A tryptophan, with its broad, flat indole ring, sits one residue from the end of our target chain, just beyond a helical stretch that mixes acidic and nonpolar side chains. The target is a bacterial transcriptional regulator of the BadM/Rrf2 family, and the binder is a nanobody.

Target sequence: MRLGNTTKYAFESLAYLIRSHARDEWAQIADIAAASGIPRKYLEQVLLDLKTGGILESKKGQGGGYRLSRSPDEISIGQVLGAIQGELLPLPEWLEDEGAAFSTDSGLGDVVRQARDTVKRLFEQTSIEVLVCRPNSWV

Starting nanobody: QWQLVESGGGLVQAGGSLRLSCTASGFTISKFMFGWYRQTAGNEREWVAFIQTRGNALYADSVKGRFTISRDNAKNTVYLQMNSLKPEDTAVYYCAAKTVAEERPSWGQGTPVTVSS

This is the structural model for those sequences.
Amino acid sequence: MRLGNTTKYAFESLAYLIRSHARDEWAQIADIAAASGIPRKYLEQVLLDLKTGGILESKKGQGGGYRLSRSPDEISIGQVLGAIQGELLPLPEWLEDEGAAFSTDSGLGDVVRQARDTVKRLFEQTSIEVLVCRPNSWV
Amino acid sequence: QWQLVESGGGLVQAGGSLRLSCTASGFTISKFMFGWYRQTAGNEREWVAFIQTRGNALYADSVKGRFTISRDNAKNTVYLQMNSLKPEDTAVYYCAAKTVAEERPSWGQGTPVTVSS
Repeated sequence: MRLGNTTKYAFESLAYLIRSHARDEWAQIADIAAASGIPRKYLEQVLLDLKTGGILESKKGQGGGYRLSRSPDEISIGQVLGAIQGELLPLPEWLEDEGAAFSTDSGLGDVVRQARDTVKRLFEQTSIEVLVCRPNSWV
Repeated sequence: QWQLVESGGGLVQAGGSLRLSCTASGFTISKFMFGWYRQTAGNEREWVAFIQTRGNALYADSVKGRFTISRDNAKNTVYLQMNSLKPEDTAVYYCAAKTVAEERPSWGQGTPVTVSS
């Protein structure tokens, strides 16, 4: 799994959008860019990818911008990662089906699949609420 | 008036169990994330467990497998089930809550827990 700068920008944008959602406000791209420091060109593409993935909705014209399509507790980290990167943990080709290069007597494929599924489940079960909450920073 | 009130603390032998409660009054907890924290004399508060609005939980490594955080929105209460208690778990336990809109959590007054050897 590789989480590049596009993923970082997506999470930074979403942290802003969670707060604007709480105020029932549309967020303009200029305001997101100013608050996050993300270069505008990259931000435009990130917001479009999140919209295409169903995470955001947009409204054109005056008073428009972007907002979350639903409550933050209904949006998972896994859904965001899917919208930005697609499949996070593709299995290596040598672990695919009966054509695998190593013996089917090995338990390695089962361990790798179980690990991948565990990480996917964690991301799917974790809402984007964590982007604006750091338990250790509450003290 | 907003309040969080912890209860269920006390004295227990090592290996025993306690269930702490954090009951909210003056607000409904459905949109609140909650954390349990603990503090020993002369030290900073230490994070123990955290629960999101939909019930997903995170734990400090020191309590994984022994402690379970849960929520009951109908009773306006968050729980910390503490099993296999150790003397090292002796502390004053606090609950804290916030929404995504707030920058600072609201804190309870704390409930003391003593685990005797």

Residues are numbered sequentially along each chain, not by an antibody scheme. Every structure and binding effect here is computed, not measured. Each mutant is made from the best design so far, called the parent sequence, and is compared with it.

The binder bearing E103D and P105D is predicted to underperform the parent sequence. Both replacements lie in CDR3: one shortens an acidic side chain, and the other trades a rigid proline for an extra negative charge. Neither the starting nanobody nor this mutant can be placed reliably on the target, so contacts cannot explain the loss. Both replacements are dropped.

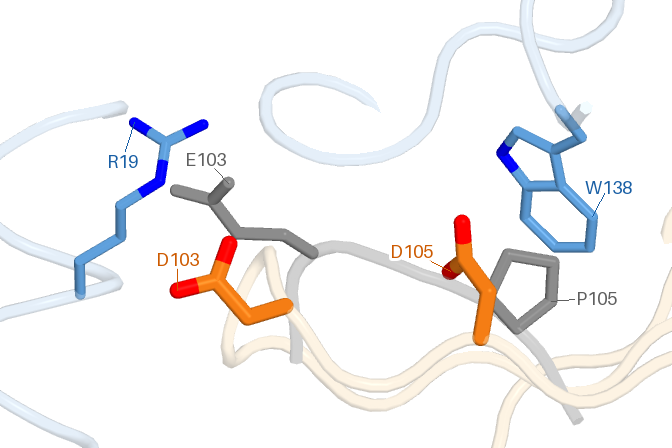
The binder's E103D and P105D, with old side chains in gray, new ones in orange, and target residues Arg19 and Trp138 in blue. In every panel, a dashed line is a polar contact in that particular model; the description keeps to bonds found in a majority of the models.

Here T53S keeps predicted binding steady. Serine retains the hydroxyl of this CDR2 threonine and gives up its methyl group. The binding arrangement is uncertain with either residue, so we cannot assign that hydroxyl a partner. The parent sequence stays as it is.

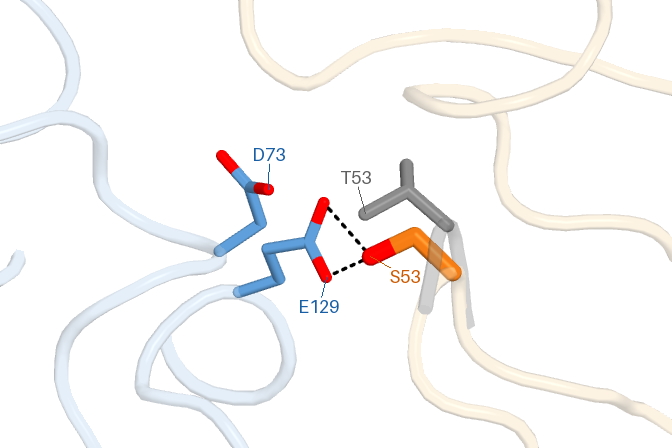
T53S, shown with target residues Asp73 and Glu129.

Here's what E102G does to this binder: it lowers the predicted affinity. Glycine removes a negative charge from CDR3 and frees its backbone. A looser loop can cost more to order on binding, but with no dependable model of either complex, that is only a guess. The binder keeps Glu102.

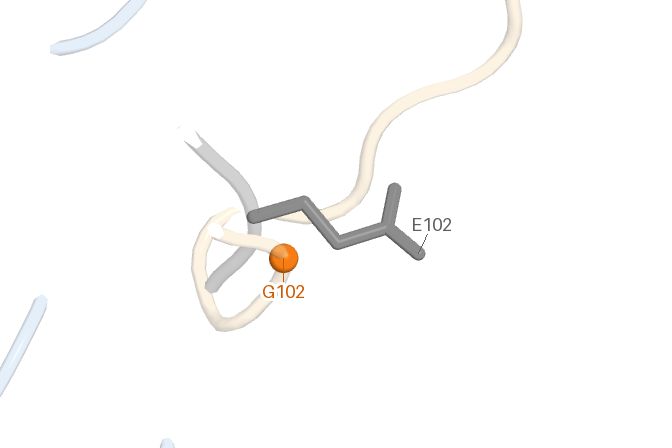
E102G, with no target residue near enough to be drawn.

Q52L strengthens modelled binding to the target. With glutamine at this CDR2 position the nanobody has no well-defined placement; with leucine it has one, and the new side chain rests against the target's Glu129, Val130 and Cys133. Valine, cysteine and the methylene groups of glutamate together offer a largely nonpolar surface, which plausibly suits leucine better than a polar amide. Q52L joins the parent sequence.

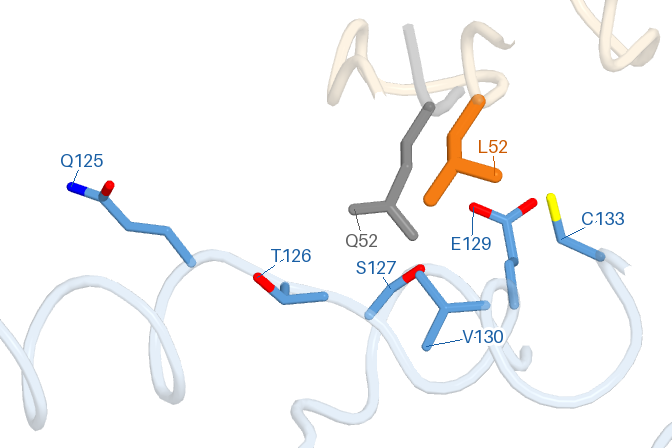
Q52L beside the target stretch that includes Ser127, Glu129, Val130 and Cys133.

The binder bearing N56T outperforms the parent sequence in the predictions. Asn56, also in CDR2, makes a hydrogen bond to the backbone of the target's Gln125. Threonine instead hydrogen-bonds to the target's Thr126 and packs against it. The likely advantage is that one compact side chain offers both a hydroxyl for bonding and a methyl for packing. N56T is carried forward.

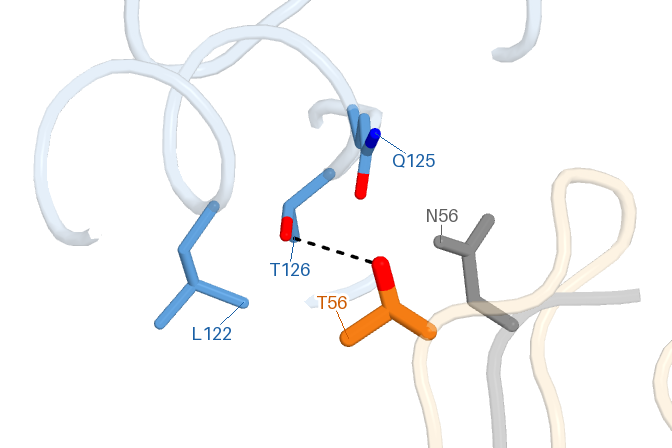
N56T, shown with target residues Leu122, Gln125 and Thr126.

Here L52G and P105I together lower predicted binding sharply. In the parent sequence, the binder's Leu52 now lies chiefly against the target's Val130, and its Pro105 against the target's Trp138. The mutant no longer settles into a reliable complex. Removing the leucine side chain is a plausible cause, but two separate contacts change at once, and this mutant cannot divide the blame. Neither replacement is kept.

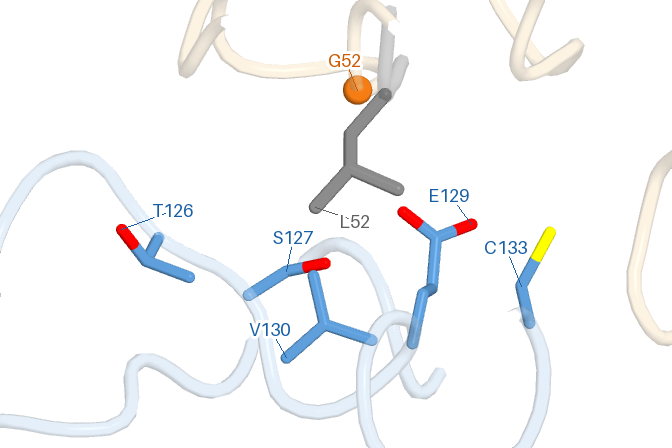
L52G, shown with target residues including Glu129, Val130 and Cys133.

Here's what L52G with P105V does to this binder: it lowers the computed affinity. Val105 still packs against the target's Trp138, whereas Gly52 loses the target's Val130 and only grazes Glu129. Elsewhere, the binder's Lys31 gains a salt bridge to the target's Glu74, and its Thr53 gains packing against Asp73 and a backbone hydrogen bond to Glu129. These additions apparently fail to make up for the missing leucine, and the mutant is set aside.

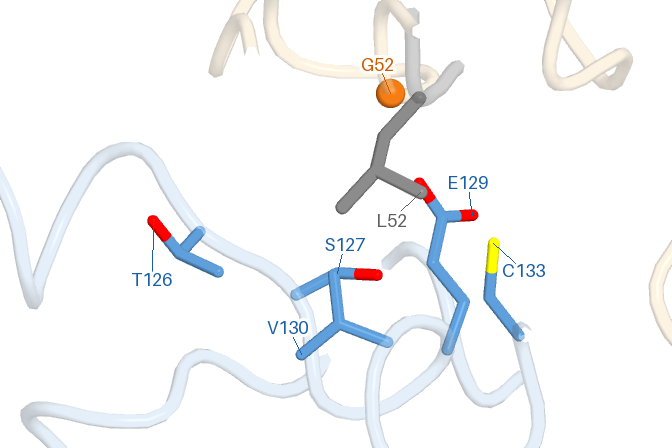
L52G in the mutant that also carries P105V, with target residues Thr126, Ser127, Glu129, Val130 and Cys133.

L52G combined with T53S greatly weakens predicted binding to the target. The binder's Thr53 both hydrogen-bonds to the target's Glu129 and packs against it; serine keeps the bond and adds a backbone one, but loses the packing. Gly52 again merely brushes Glu129. The binder's Met33, Trp47 and Phe50 pick up contacts with the target's Cys133, Asn136 and Val130, respectively, without rescuing it. Every Gly52 mutant fares worse whatever accompanies it, which points to the loss of leucine without isolating it. The parent sequence stands.

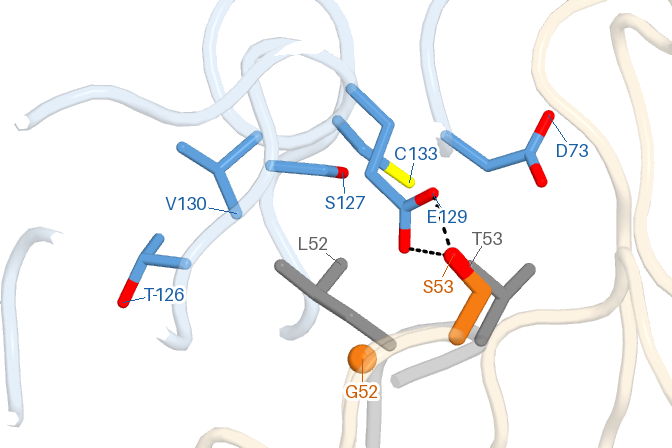
L52G and T53S, shown with target residues including Asp73, Glu129 and Val130.

The binder bearing K98N is predicted to perform like the parent sequence. At this CDR3 position, lysine and asparagine both lie against the target's Trp138, so the positive charge seems dispensable. A new contact between the binder's Val100 and the target's Val132 brings no clear benefit, and Lys98 stays.

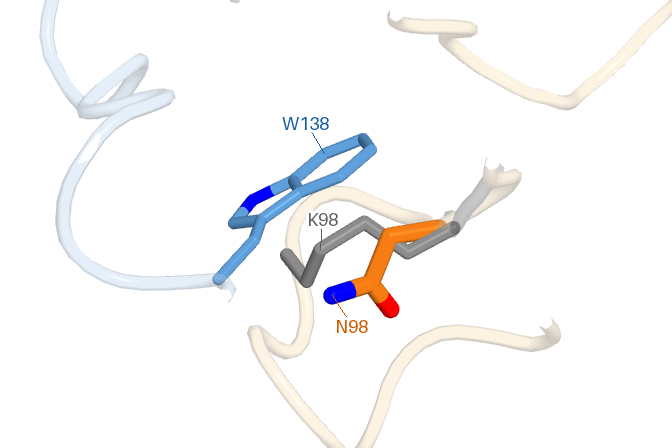
K98N beside the target's Trp138.

Here M33D and P105L lower modelled binding by a wide margin. The binder's Met33, in CDR1, and Pro105, in CDR3, both pack against the target's Trp138, and after the replacements no trustworthy placement remains. Aspartate is short, charged and costly to strip of water, so we might suspect it of being a poor neighbor for an indole ring, though this pair alone cannot show that. Both replacements are discarded.

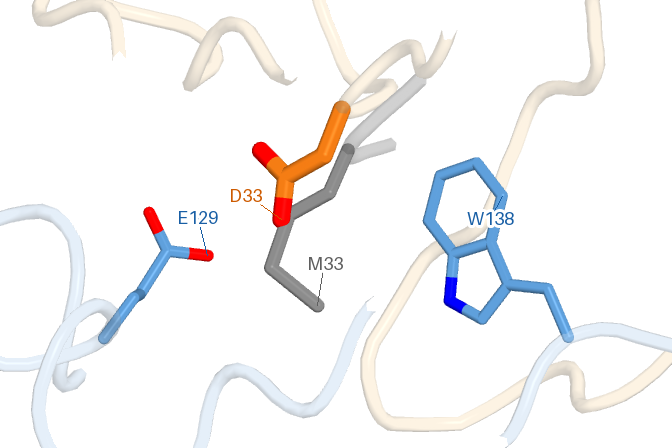
M33D, shown with target residues Glu129 and Trp138.

Here's what L58I does to this binder: it leaves the expected affinity about the same. Leu58 in CDR2 makes only glancing contact with the target's Cys133, and isoleucine skims Cys133 and Pro135 just as lightly. Moving a branch on so loosely engaged a side chain probably changes little. Leu58 is retained.

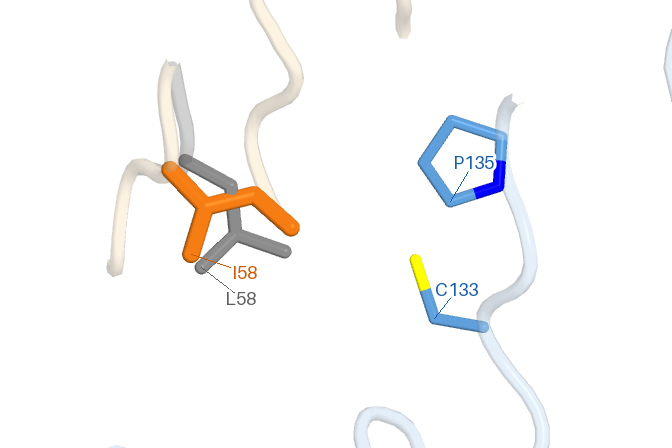
L58I, shown with target residues Cys133 and Pro135.

G35V weakens predicted binding to the target. Gly35, at the end of CDR1, scarcely reaches the target's Trp138, while valine presses against both Pro135 and Trp138. The binder's Met33 and Trp47 also gain contacts, with Cys133 and Asn136 of the target. However, its Tyr37 loses packing against Pro135, and its Phe50 against Cys133. A reasonable reading is that glycine leaves room for the target to settle against these aromatic rings, and valine gets in the way. Gly35 remains.

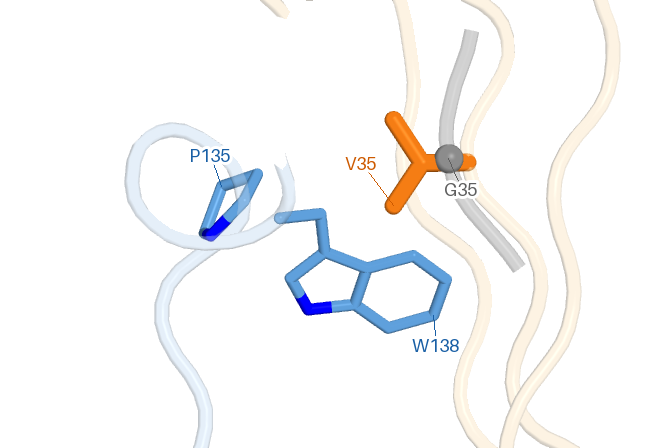
G35V, shown with target residues Pro135 and Trp138.

The binder bearing P105L performs much like the parent sequence in the predictions. Proline touches the target's Trp138, but leucine finds no lasting partner. The binder's Met33 also leaves Trp138, while its Val100 gains the target's Val132. The proline contact thus appears expendable, which suggests that M33D, alone or in combination, drives the earlier large loss. Pro105 is kept.

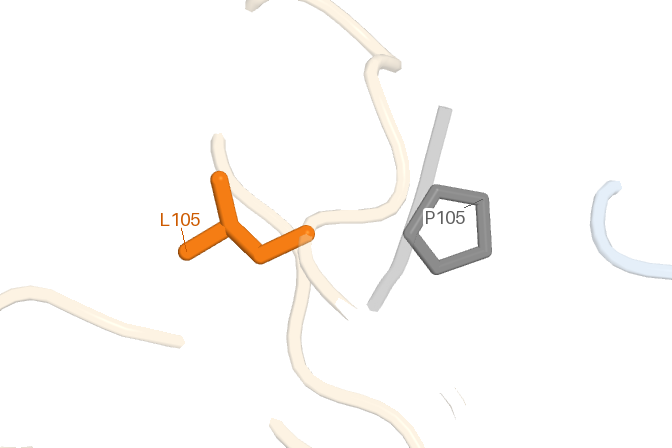
P105L, with the old binder laid onto the new pose and no target residue close enough to be drawn.

Here L52Q lowers computed binding steeply. Restoring the original glutamine exchanges packing against the target's Val130 for a hydrogen bond to the backbone of Ser127. The binder's Met33, Arg54 and Val100 gain contacts with the target's Cys133, Ser127 and Val132, respectively, but these do not compensate. This single replacement isolates position 52. An amide must give up bonds to water to make one at an interface, so it probably gains far less from burial than leucine does. Leu52 stays.

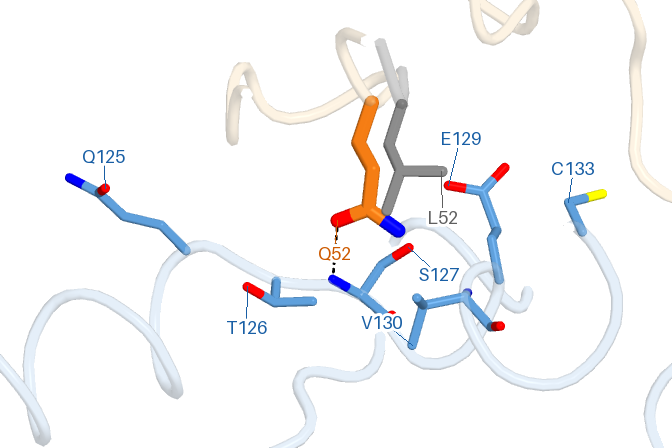
L52Q, shown with target residues including Ser127, Glu129, Val130 and Cys133.

Here's what M33I with T53S does to this binder: it raises the predicted affinity. Where Met33 packs only against the target's Trp138, the branched isoleucine reaches Glu129, Cys133 and Trp138. Ser53 gives up threonine's packing against Glu129, but hydrogen-bonds to it through both side chain and backbone. The binder's Leu52 gains packing against Glu129 and its Val100 against the target's Pro72, while its Arg45 loses the target's Val139.

It is tempting to credit isoleucine, since T53S alone makes little difference to the starting nanobody. That comparison, however, involves a design with no settled placement, so the gain belongs to the pair. Both replacements enter the parent sequence.

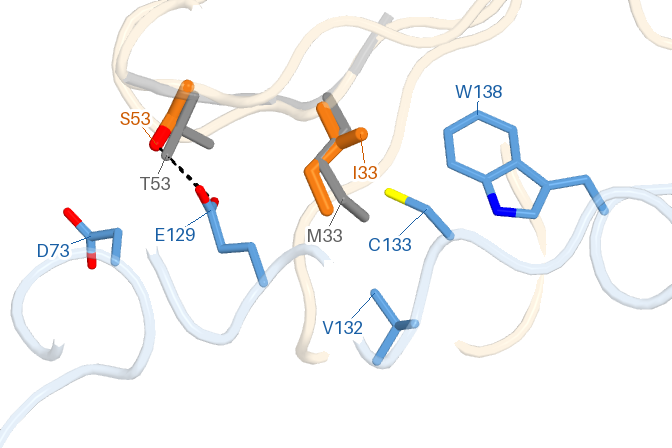
M33I and T53S, shown with target residues Asp73, Glu129, Val132, Cys133 and Trp138.

P105V leaves modelled binding to the target essentially unchanged. Valine, small and nonpolar like proline, preserves the contact with the target's Trp138. The binder's Thr56 loses a hydrogen bond that it makes to the target's Gln125 backbone in the current parent sequence, at no evident cost. This tolerance of valine supports the suspicion that glycine causes the loss when L52G accompanies P105V. The replacement is not adopted.

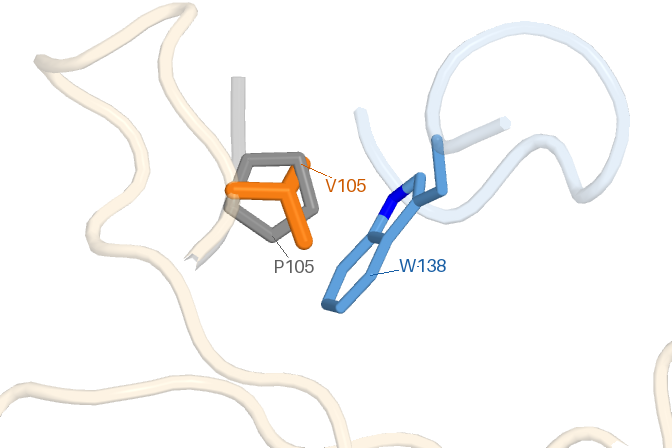
P105V beside the target's Trp138.

The binder bearing V100L and A101Y is predicted to underperform the parent sequence. Both replacements enlarge CDR3 side chains. Leu100 meets the same target residues as valine, Pro72 and Glu129. Ala101 only just reaches the target's Ala22, whereas tyrosine packs against His21 and Ala22 and hydrogen-bonds to His21. These contacts do not explain the loss; the added bulk may strain the loop, but neither replacement is tested alone. Both are dropped.

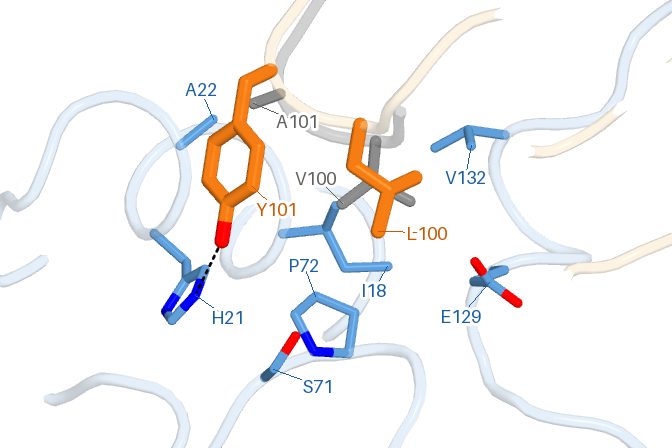
V100L and A101Y, shown with target residues including His21, Ala22, Pro72 and Glu129.

The best design overall carries M33I, Q52L, T53S and N56T. It is predicted to bind far better than the starting nanobody, although its modelled interface is only moderately certain.

Final nanobody: QWQLVESGGGLVQAGGSLRLSCTASGFTISKFIFGWYRQTAGNEREWVAFILSRGTALYADSVKGRFTISRDNAKNTVYLQMNSLKPEDTAVYYCAAKTVAEERPSWGQGTPVTVSS

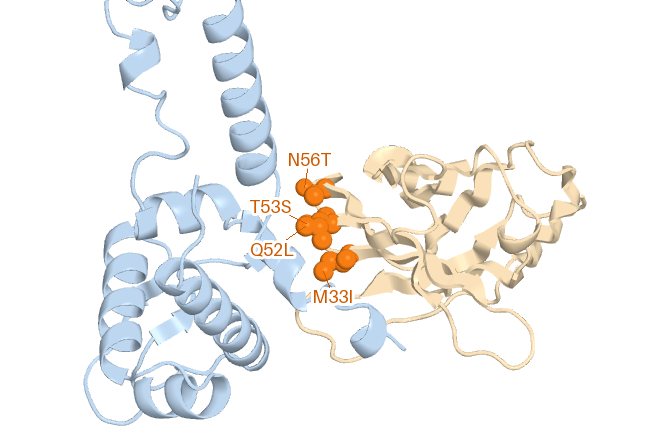
The whole final complex, with the target in pale blue, the binder in pale orange, and the side chains that differ from the start as orange spheres.

What, then, does this target want from a binder? The predictions favor nonpolar side chains against the surface formed by its Glu129, Val130 and Cys133. Leucine at binder position 52 has the firmest support, and isoleucine at 33, favored together with serine at 53, links that surface to the target's Trp138. Beside this patch, the favored design uses small hydroxyl side chains: Ser53 bonds to the target's Glu129, and Thr56 to its Thr126 and the backbone of Gln125. The binder's Lys31 forms a salt bridge with the target's Asp73, and its Arg54 bonds to the backbones of Asp73 and Glu124, though neither binder position is tested by replacement.

At the end of the target chain, the model favors an aromatic and aliphatic cradle. The binder's Tyr37, Trp47 and Phe50 meet the target's Pro135, and its Trp107 meets Val139; these roles also rest on the structure alone. The target's Trp138 is surrounded by the binder's Ile33, Tyr37, Phe50, Ala96, Lys98 and Pro105. Part of this cradle is forgiving, accepting asparagine at 98 and valine or leucine at 105.

The predictions argue against glutamine at binder position 52 and valine in the space left by Gly35. On the evidence of paired replacements, they also disfavor glycine at 52, aspartate at 33, and enlarging 100 and 101 together. Several of these mutants gain contacts and still lose predicted affinity, so judge a new contact by its chemistry and by the packing it displaces.